Interviewer: The target is bacterial ribosome-binding factor A: MASIRCERVSTLLQKEIGEILLKGLRDPRIGFVTVTGVEVTKDMRSAKVFVSILGDALVKKETMEALHHARPYIQNQLGTRIRLRFMPILHFYLDESGERGARIESLIQKLHLETK

The starting antibody Fv is: VH: QVQLVQSGAEVKKPGASVKVSCKASGYYFIVYGISWVRQAPGQGIEWMGWIIDGIRMTNYAQKVQGRVTMTTDRSTSTAYMDLRSLRSDDTAVYYCARDELKFINGNLQRYPMDVWGQGTTVTVSS VL: DVVMTQSPLSLPVTLGQPASISCRSSQSVVDSDGNTNLNWFQQRPGQSPRRLIYKVSNRASGVPDRFSGSGSGTDFTLKISRVEAEDVGFYYCMQNNQIPWTFGGGTKVEIK

Predicted structure:
């Protein structure tokens, strides 16, 4: 059972990781990602970061490899953005649930709303 | 060494089709898009459409909708533009150009045409 | 379609002097995420176009800092602080806010 403190840290991490992915990374393989959830362990030493990826299996594989490679950079950037007594170590997991995932419809809408 | 290398010049008669290739190297082909544009002699640049391999999306300019098909071959990292029912006003230099799209947590960022092919001259004459 | 209007059409300049090119869009090129999707391209004689500027003012990799972009709303400017011989060619603004993506008519920069 996650505590209210764990939930607040998880929500904060979810937001800040998203900003880092959008603005702070140069790896082109991190292109179509939604951070769907963050679960901080009760000892606060690690955090599971769940991501949804648009694309086929190869795109998902390449993007997950890029996220794992970028973990030290992402953790460093988090340290400059938020103050936690202990910064948990991030572990990235693919979320294939579809219910919380990246929405291809949202991408299509943004592309179509900007067409005439 | 990011590079886009296009197929050679073509001469066609009205009513024919042309298929121009654009072979990519030096980058992760599936995560980028490819735009196709053309430049008629002594004229400006006209965008024709765009394809992204990894999410299987295409968008065509309305002016060429119905006459153009854009495809990719992932195994060779090659994009293709097939233009049908050619007319003399299709005479132009055709370019492919690489597009980068980022879509993170519902936020869309667009970085168009950072690398260009060398161009393919297509001449349509009777 | 978004019409991109450039001025001047021809811009003769003296080496080492500044140059300024104007671009106006017929409608907003700002997207729902707040980006202004306005870009500048250079085409040297006999070559493919090359991206100079994206999102109004961001210089592309390898582009000299004598090139700068500015503007807001529907009015945009490309500046070359000191024109060099290699800057001869055509310059195009382009919007990629909505399909079809459209280019301005071009501005020919030449040394007088």
């Amino acid at each position: 059972m996650a505590s209210i403190r764990c939930e607040r840290v998880s929500t904060l991490l979810q937001k800040e990781i998203g900003e880092i992915l959008l603005k702070g990374l140069r790896d082109p393989r991190i292109g179509f990602v939604t951070v769907t959830g963050v679960e901080v362990t009760k000892d606060m030493r690690s955090a599971k970061v769940f991501v949804s990826i648009l694309g086929d299996a190869l795109v998902k594989k390449e993007t997950m490899e890029a996220l794992h490679h970028a973990r030290p950079y992402i953790q460093n950037q988090l340290g400059t953005r938020i103050r936690l007594r202990f910064m948990p170590i991030l572990h990235f997991y693919l979320d294939e649930s579809g219910e919380r995932g990246a929405r291809i419809e949202s991408l299509i809408q943004k592309l179509h709303l900007e067409t005439k | 060494q990011v590079q886009l290398v296009q197929s050679g010049a073509e001469v066609k008669k009205p009513g024919a089709s042309v298929k121009v290739s654009c072979k990519a190297s030096g980058y992760y082909f599936i995560v980028y898009g490819i735009s196709w544009v053309r430049q008629a002699p002594g004229q400006g640049i006209e965008w024709m459409g765009w394809i992204i391999d990894g999410i299987r999306m295409t968008n065509y300019a309305q002016k060429v909708q119905g006459r153009v098909t854009m495809t990719t071959d992932r195994s060779t990292s090659t994009a293709y533009m097939d233009l049908r029912s050619l007319r003399s006003d299709d005479t132009a230099v055709y370019y492919c150009a690489r597009d980068e799209l980022k879509f993170i947590n519902g936020n869309l960022q667009r970085y168009p045409m950072d690398v260009w092919g060398q161009g393919t001259t297509v001449t349509v004459s009777s | 379609d978004v019409v991109m209007t450039q001025s001047p059409l021809s811009l003769p300049v003296t080496l080492g002097q500044p140059a300024s090119i104007s671009c106006r869009s017929s409608q907003s090129v700002v997207d729902s995420d707040g980006n202004t999707n306005l870009n500048w391209f250079q085409q040297r004689p006999g070559q493919s176009p090359r991206r100079l500027i994206y999102k109004v003012s961001n210089r592309a990799s390898g582009v000299p800092d004598r090139f700068s972009g500015s503007g807001s709303g529907t009015d945009f400017t490309l500046k070359i602080s000191r024109v060099e011989a290699e800057d001869v060619g055509f310059y195009y603004c382009m919007q990629n806010n909505q399909i079809p993506w459209t280019f301005g008519g071009g501005t020919k920069v030449e040394i007088k």

Where do they meet?

Designer: Heavy CDR-H3 runs along the target's F32–V35 strand, between helices carrying L21 and L22 on one side and L107 to L111 on the other. CDR-H1 reaches target P28 and R29, and CDR-H2 reaches L54 and D56. Numbering is sequential along each chain. All structures and binding effects here are computed predictions, not measurements.

Interviewer: The first round is heavy Y28H + E100W + F103K. Y28 touches target R29 and E62, E100 grazes P28, and F103 lies against F32, L54, S106 and L107. What happens?

Designer: It ranks better and becomes the running best. Heavy H28 hydrogen-bonds to target E62, and W100 rests on P28. Heavy K103 loses L54 and S106 but keeps the position's backbone bonds to G31 and V33. The gains may outweigh that loss, though no replacement is isolated.

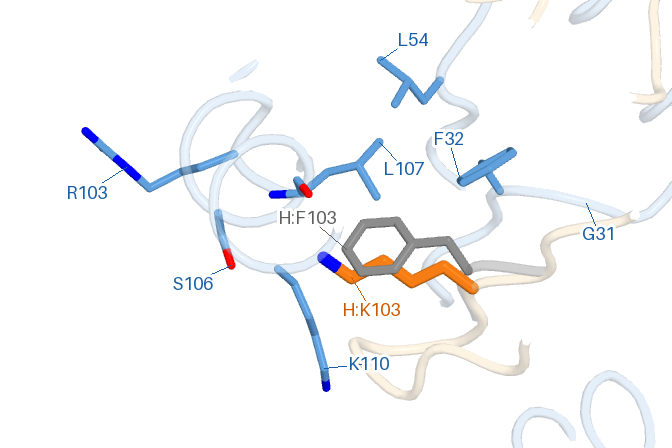
Heavy F103K near target F32, L54 and L107, with the old side chain gray, the new orange and the target blue. Each close-up shows one of several predicted models, with close polar atoms joined by dashes; the discussion ignores those that don't recur across predictions.

Interviewer: Next is heavy W100E + Q109D + R110W. W100 touches target P28, Q109 touches L22, and R110 forms a salt bridge with E114.

Designer: This ranks far worse, with no reliable pose. Losing the proline contact and the salt bridge could both matter.

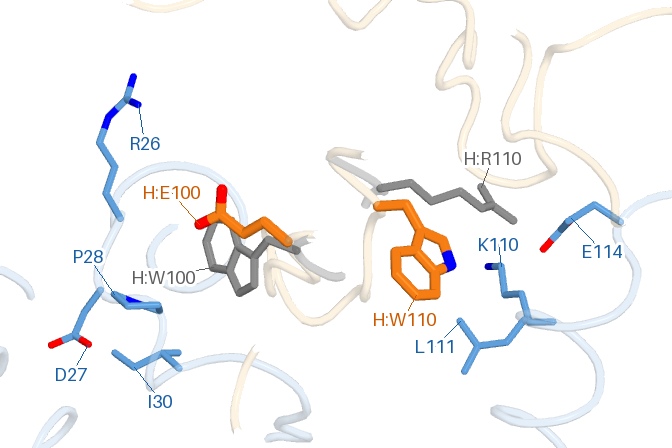
Heavy W100E + R110W, laid onto the earlier pose, near target P28 and E114.

Interviewer: What about heavy W100F + I104W + N107W? W100 meets target P28, I104 nestles among G18, L21, L22 and V33, and N107 touches L22.

Designer: Far worse, and the antibody cannot be placed confidently. Two tryptophans beside target L22 may be too bulky.

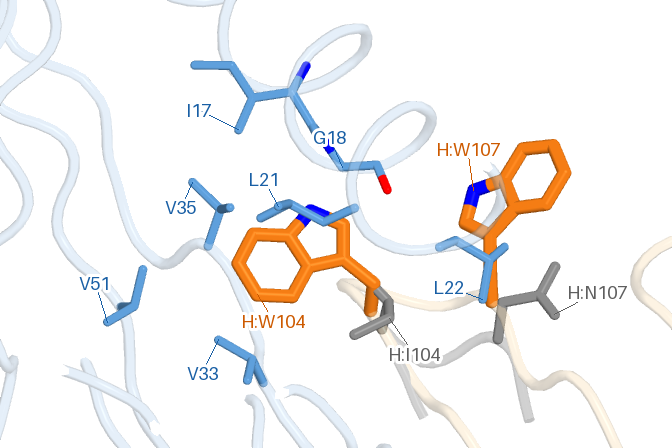
Heavy I104W + N107W near target L21, L22 and V33.

Interviewer: Now heavy N105D with light N97Y + Q98I. N105 hydrogen-bonds to the backbone of target V33 and V35, while both light residues skim E114.

Designer: It ranks about the same, so the running best stays. Heavy D105 keeps those bonds, plausibly because aspartate matches asparagine's shape. The light replacements only brush the target's tail.

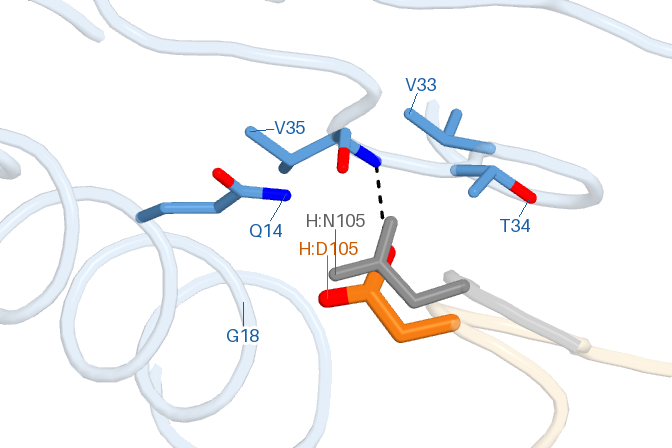
Heavy N105D near target V33, T34 and V35.

Interviewer: And heavy K103Y + I104S with light I99L? K103 touches target F32 and L107, I104 sits against L21, L22 and V33, and I99 has no lasting contact.

Designer: The variant ranks far worse. Heavy Y103 adds target L54, A102 and S106, but S104 gives up the packing against G18, L21 and V33, and heavy N105 loses its backbone bond to V33. Serine probably leaves a hydrophobic hollow underfilled.

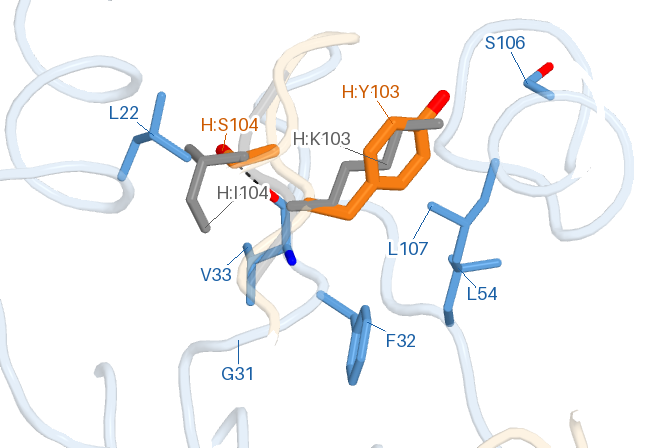
Heavy K103Y + I104S near target L22, F32 and V33.

Interviewer: Heavy I104S + N105D + R110W changes the residue in that hollow, the one bonded to target V33 and V35, and E114's salt-bridge partner.

Designer: That ranks far worse, without a dependable pose. N105D was tolerated earlier, so suspicion falls on the other two.

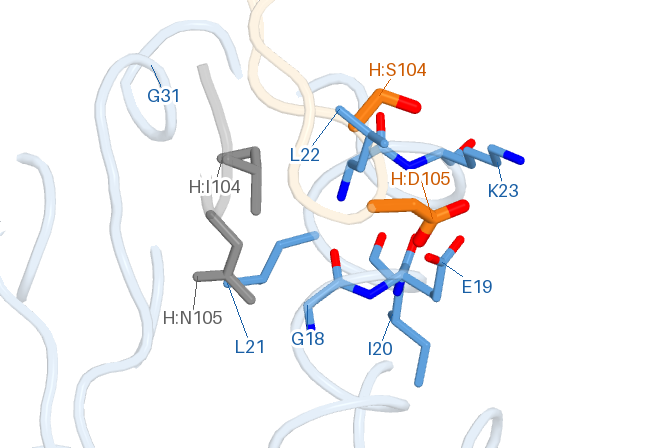
Heavy I104S + N105D, laid onto the earlier pose, near target G18, L21 and L22.

Interviewer: Take heavy I55L + W100E + I104T. I55 touches target F32 and L54, W100 covers P28, and I104 occupies the hollow.

Designer: Far worse again, and the placement is uncertain. Threonine is branched like isoleucine but smaller and polar, which may suit the hollow poorly.

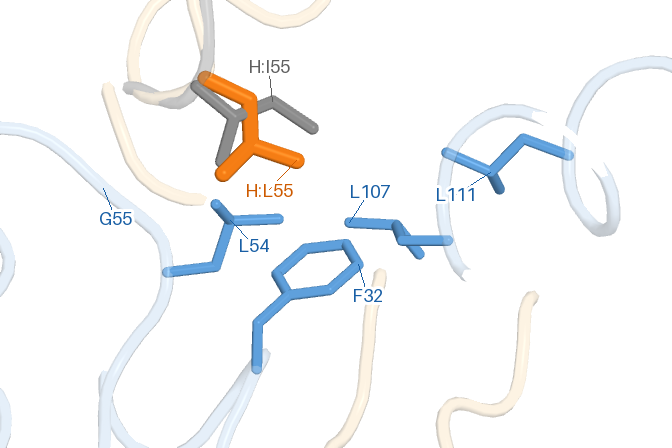
Heavy I55L, laid onto the earlier pose, near target F32 and L54.

Interviewer: How about heavy I30P + K102L + K103F? I30 touches target L58 and V59, K102 hydrogen-bonds to the backbone of L21, L22 and L25, and K103 meets F32 and L107.

Designer: It ranks worse. Heavy F103 regains target L54 and S106, but P30 only grazes V59, and W100 slips off P28. Heavy L102 also lacks lysine's amino group, which likely satisfies exposed carbonyls at the end of the target helix.

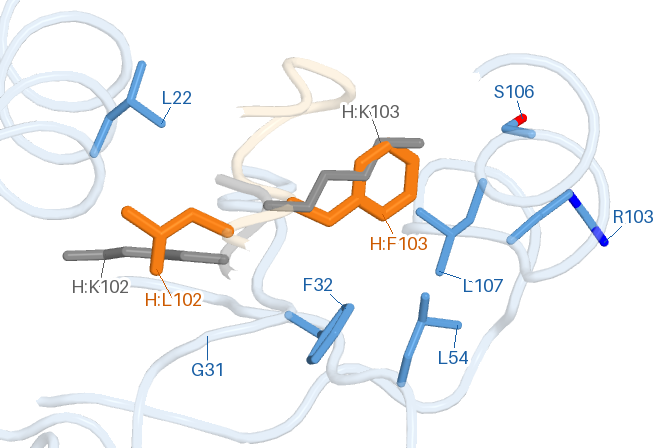
Heavy K103F + K102L near target L22, F32 and L54.

Interviewer: Then heavy N105T with light D31N + N97K. N105 bonds to target V33 and V35, and the light residues brush E114.

Designer: This one ranks worse too. Heavy T105 keeps the bonds and adds target T34, while light N31 drifts out of contact and heavy H28 loses R29. The contacts offer no clear explanation.

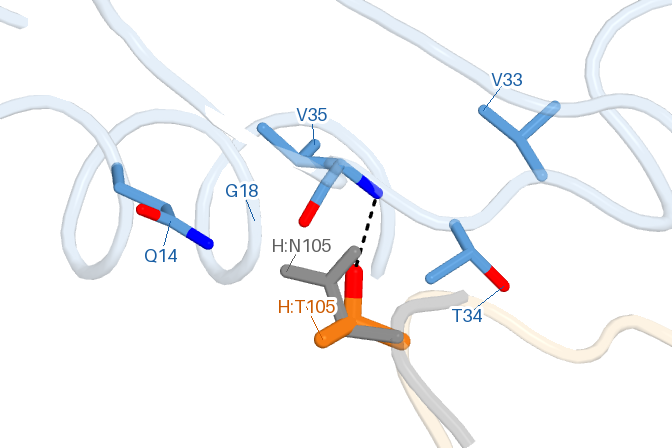
Heavy N105T near target V33, T34 and V35.

Interviewer: Consider heavy I55G + K103W + I104M. I55 touches target F32 and L54, K103 touches F32 and L107, and I104 fills the hollow.

Designer: The result ranks far worse, with no trustworthy pose. Glycine removes a packing side chain, and flexible methionine may fit less snugly than isoleucine.

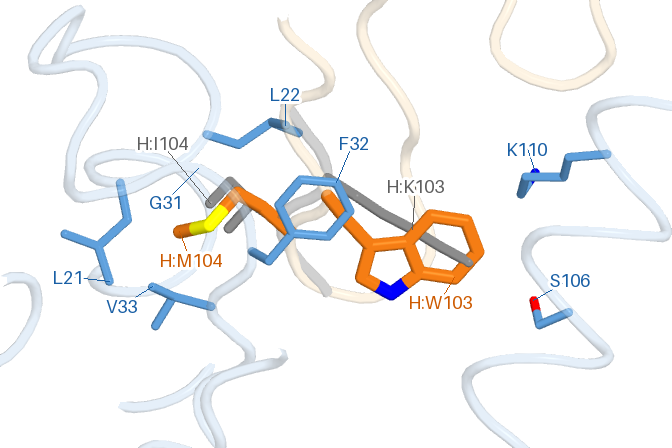
Heavy K103W + I104M near target L22, F32 and V33.

Interviewer: What of heavy H28Y + I55L + K103W? H28 touches target R29 and bonds to E62, I55 meets F32 and L54, and K103 meets F32 and L107.

Designer: It ranks better and takes over as the running best. Heavy Y28 loses E62, but L55 adds the target's I104. Heavy W103 spreads across target F32, L54, A102, S106, L107 and K110. Its broad ring plausibly suits this largely hydrophobic patch, though the replacements share the credit. I55L and K103W each appeared in far worse variants, both of which also replaced heavy I104.

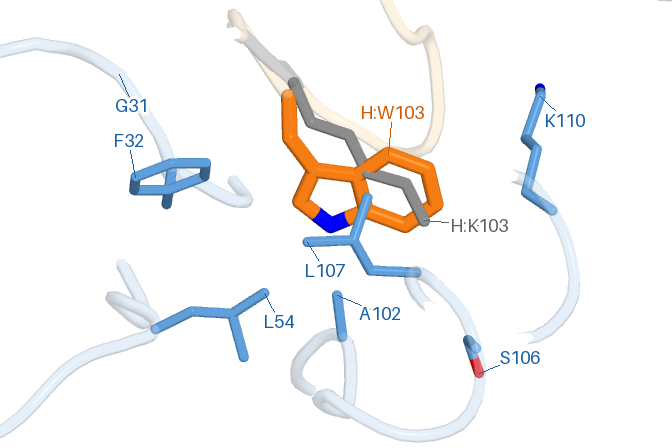
Heavy K103W near target F32, L54, A102 and L107.

Interviewer: Next, heavy N59D + L101I with light S32D. N59 hydrogen-bonds to target H112, L101 touches F32 and L111, and S32 bonds to K110.

Designer: The ranking holds about level, so nothing carries forward. Heavy D59 keeps its bond, and I101 trades target L111 for L107, seemingly an even exchange. Light D32 loses K110 and meets K116, close to the like-charged E114.

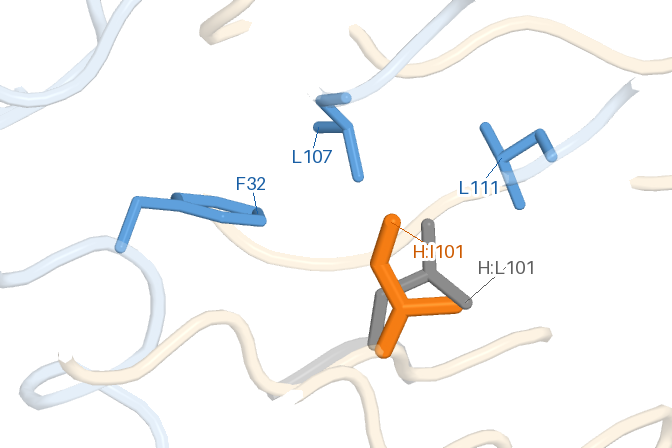
Heavy L101I near target F32, L107 and L111.

Interviewer: And heavy L55Y + R56K with light S28T? L55 touches target F32, L54 and I104, R56 forms a salt bridge with D56, and S28 has no stable contact.

Designer: It ranks about the same and is set aside. Heavy Y55 swaps target I104 for G55 and V59, while K56 hardly reaches D56. The new packing may offset the lost bridge.

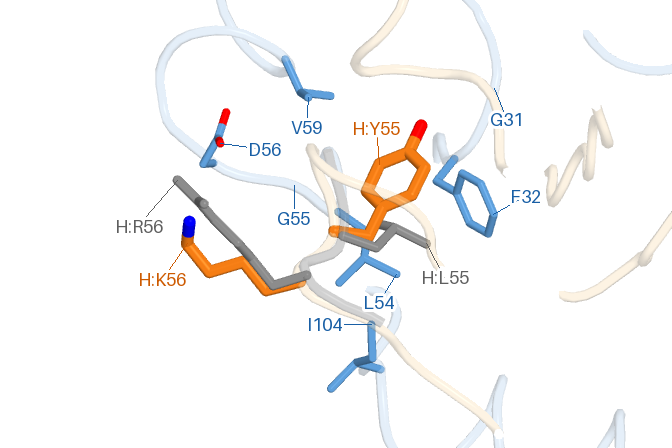
Heavy L55Y + R56K near target F32, L54, D56 and V59.

Interviewer: Now heavy W103L + I104L + G106E. W103 covers the patch around target F32, I104 fills the hollow, and G106's backbone bonds to K110.

Designer: Far worse, despite a new salt bridge from heavy E106 to target R103. Heavy L103 covers only F32 and L107, and L104 shifts from G18 and L21 toward I30 and G31. Shape appears to matter as well as hydrophobicity.

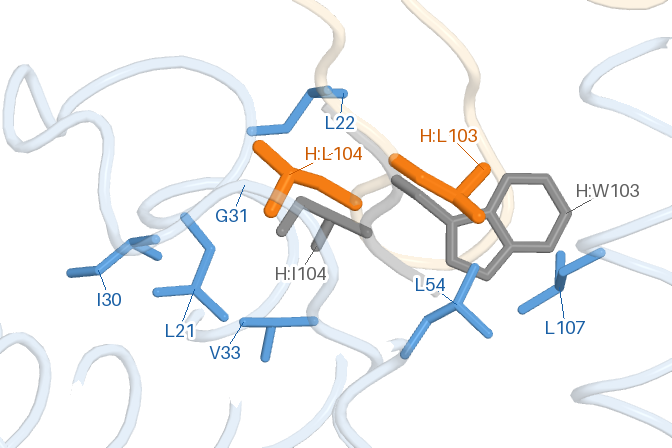
Heavy W103L + I104L near target L21, L22, I30 and L107.

Interviewer: What about heavy W103Y + I104Y with light Q98I? The heavy residues occupy that patch and hollow, and Q98 skims target L111.

Designer: It ranks far worse, and no convincing pose emerges. Q98I was tolerated before, so the tyrosines are likelier causes, perhaps through crowding at heavy 104.

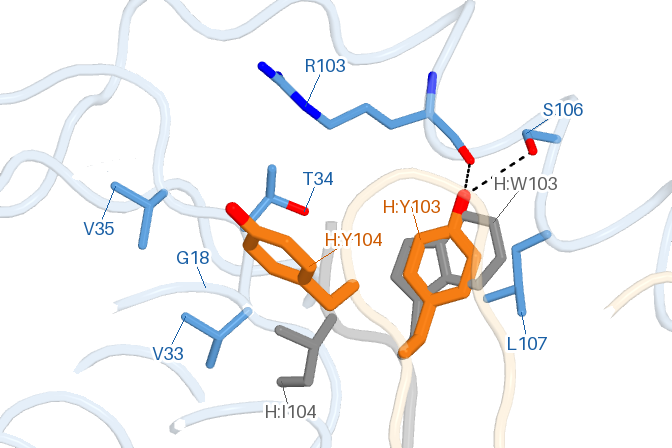
Heavy W103Y + I104Y near target G18, V33 and L107.

Interviewer: Then heavy V31E + L108M with light V30Q. V31 touches target P28 and R29, L108 touches L107, K110 and L111, and V30 makes no consistent contact.

Designer: This ranks worse. Heavy E31 sits near target E62, M108 loses L107, and the bonds from heavy G54 and R56 to target D56 disappear. Charge repulsion may be nudging the loops away.

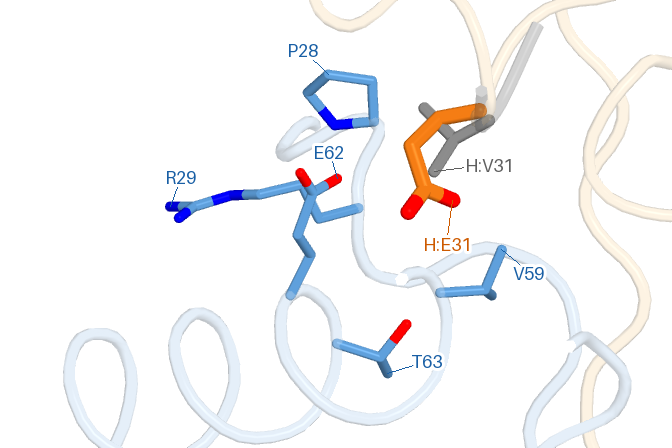
Heavy V31E near target P28, R29 and E62.

Interviewer: Which design is best overall?

Designer: The one from round eleven, which ranks better than the start and has a confidently predicted interface. Its net replacements are heavy I55L + E100W + F103W: VH: QVQLVQSGAEVKKPGASVKVSCKASGYYFIVYGISWVRQAPGQGIEWMGWIIDGLRMTNYAQKVQGRVTMTTDRSTSTAYMDLRSLRSDDTAVYYCARDWLKWINGNLQRYPMDVWGQGTTVTVSS VL: DVVMTQSPLSLPVTLGQPASISCRSSQSVVDSDGNTNLNWFQQRPGQSPRRLIYKVSNRASGVPDRFSGSGSGTDFTLKISRVEAEDVGFYYCMQNNQIPWTFGGGTKVEIK

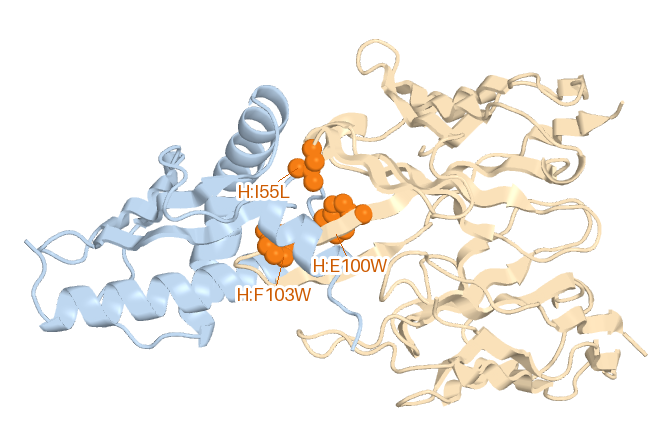
The final complex, target pale blue and antibody pale orange, with changed side chains as orange spheres.

Interviewer: What does this target want from a binder?

Designer: The predictions favor a CDR-H3 that pairs its backbone with target G31 and V33 through heavy 103 and 105, with hydrophobic side chains on both flanks. That means tryptophan at heavy 103 for the F32 patch and isoleucine at 104 for the L21–L22 hollow. Every variant replacing that isoleucine ranks far worse, although always alongside other changes.

Around this core, they favor tryptophan at heavy 100 against target P28, lysine at 102 for backbone hydrogen bonds, asparagine or aspartate at 105, and leucine or tyrosine at 55 beside target L54. They argue against resizing or reshaping heavy 104 and, more tentatively, against removing heavy R110 or placing an acid near target E62. No round with light-chain replacements brings a predicted gain.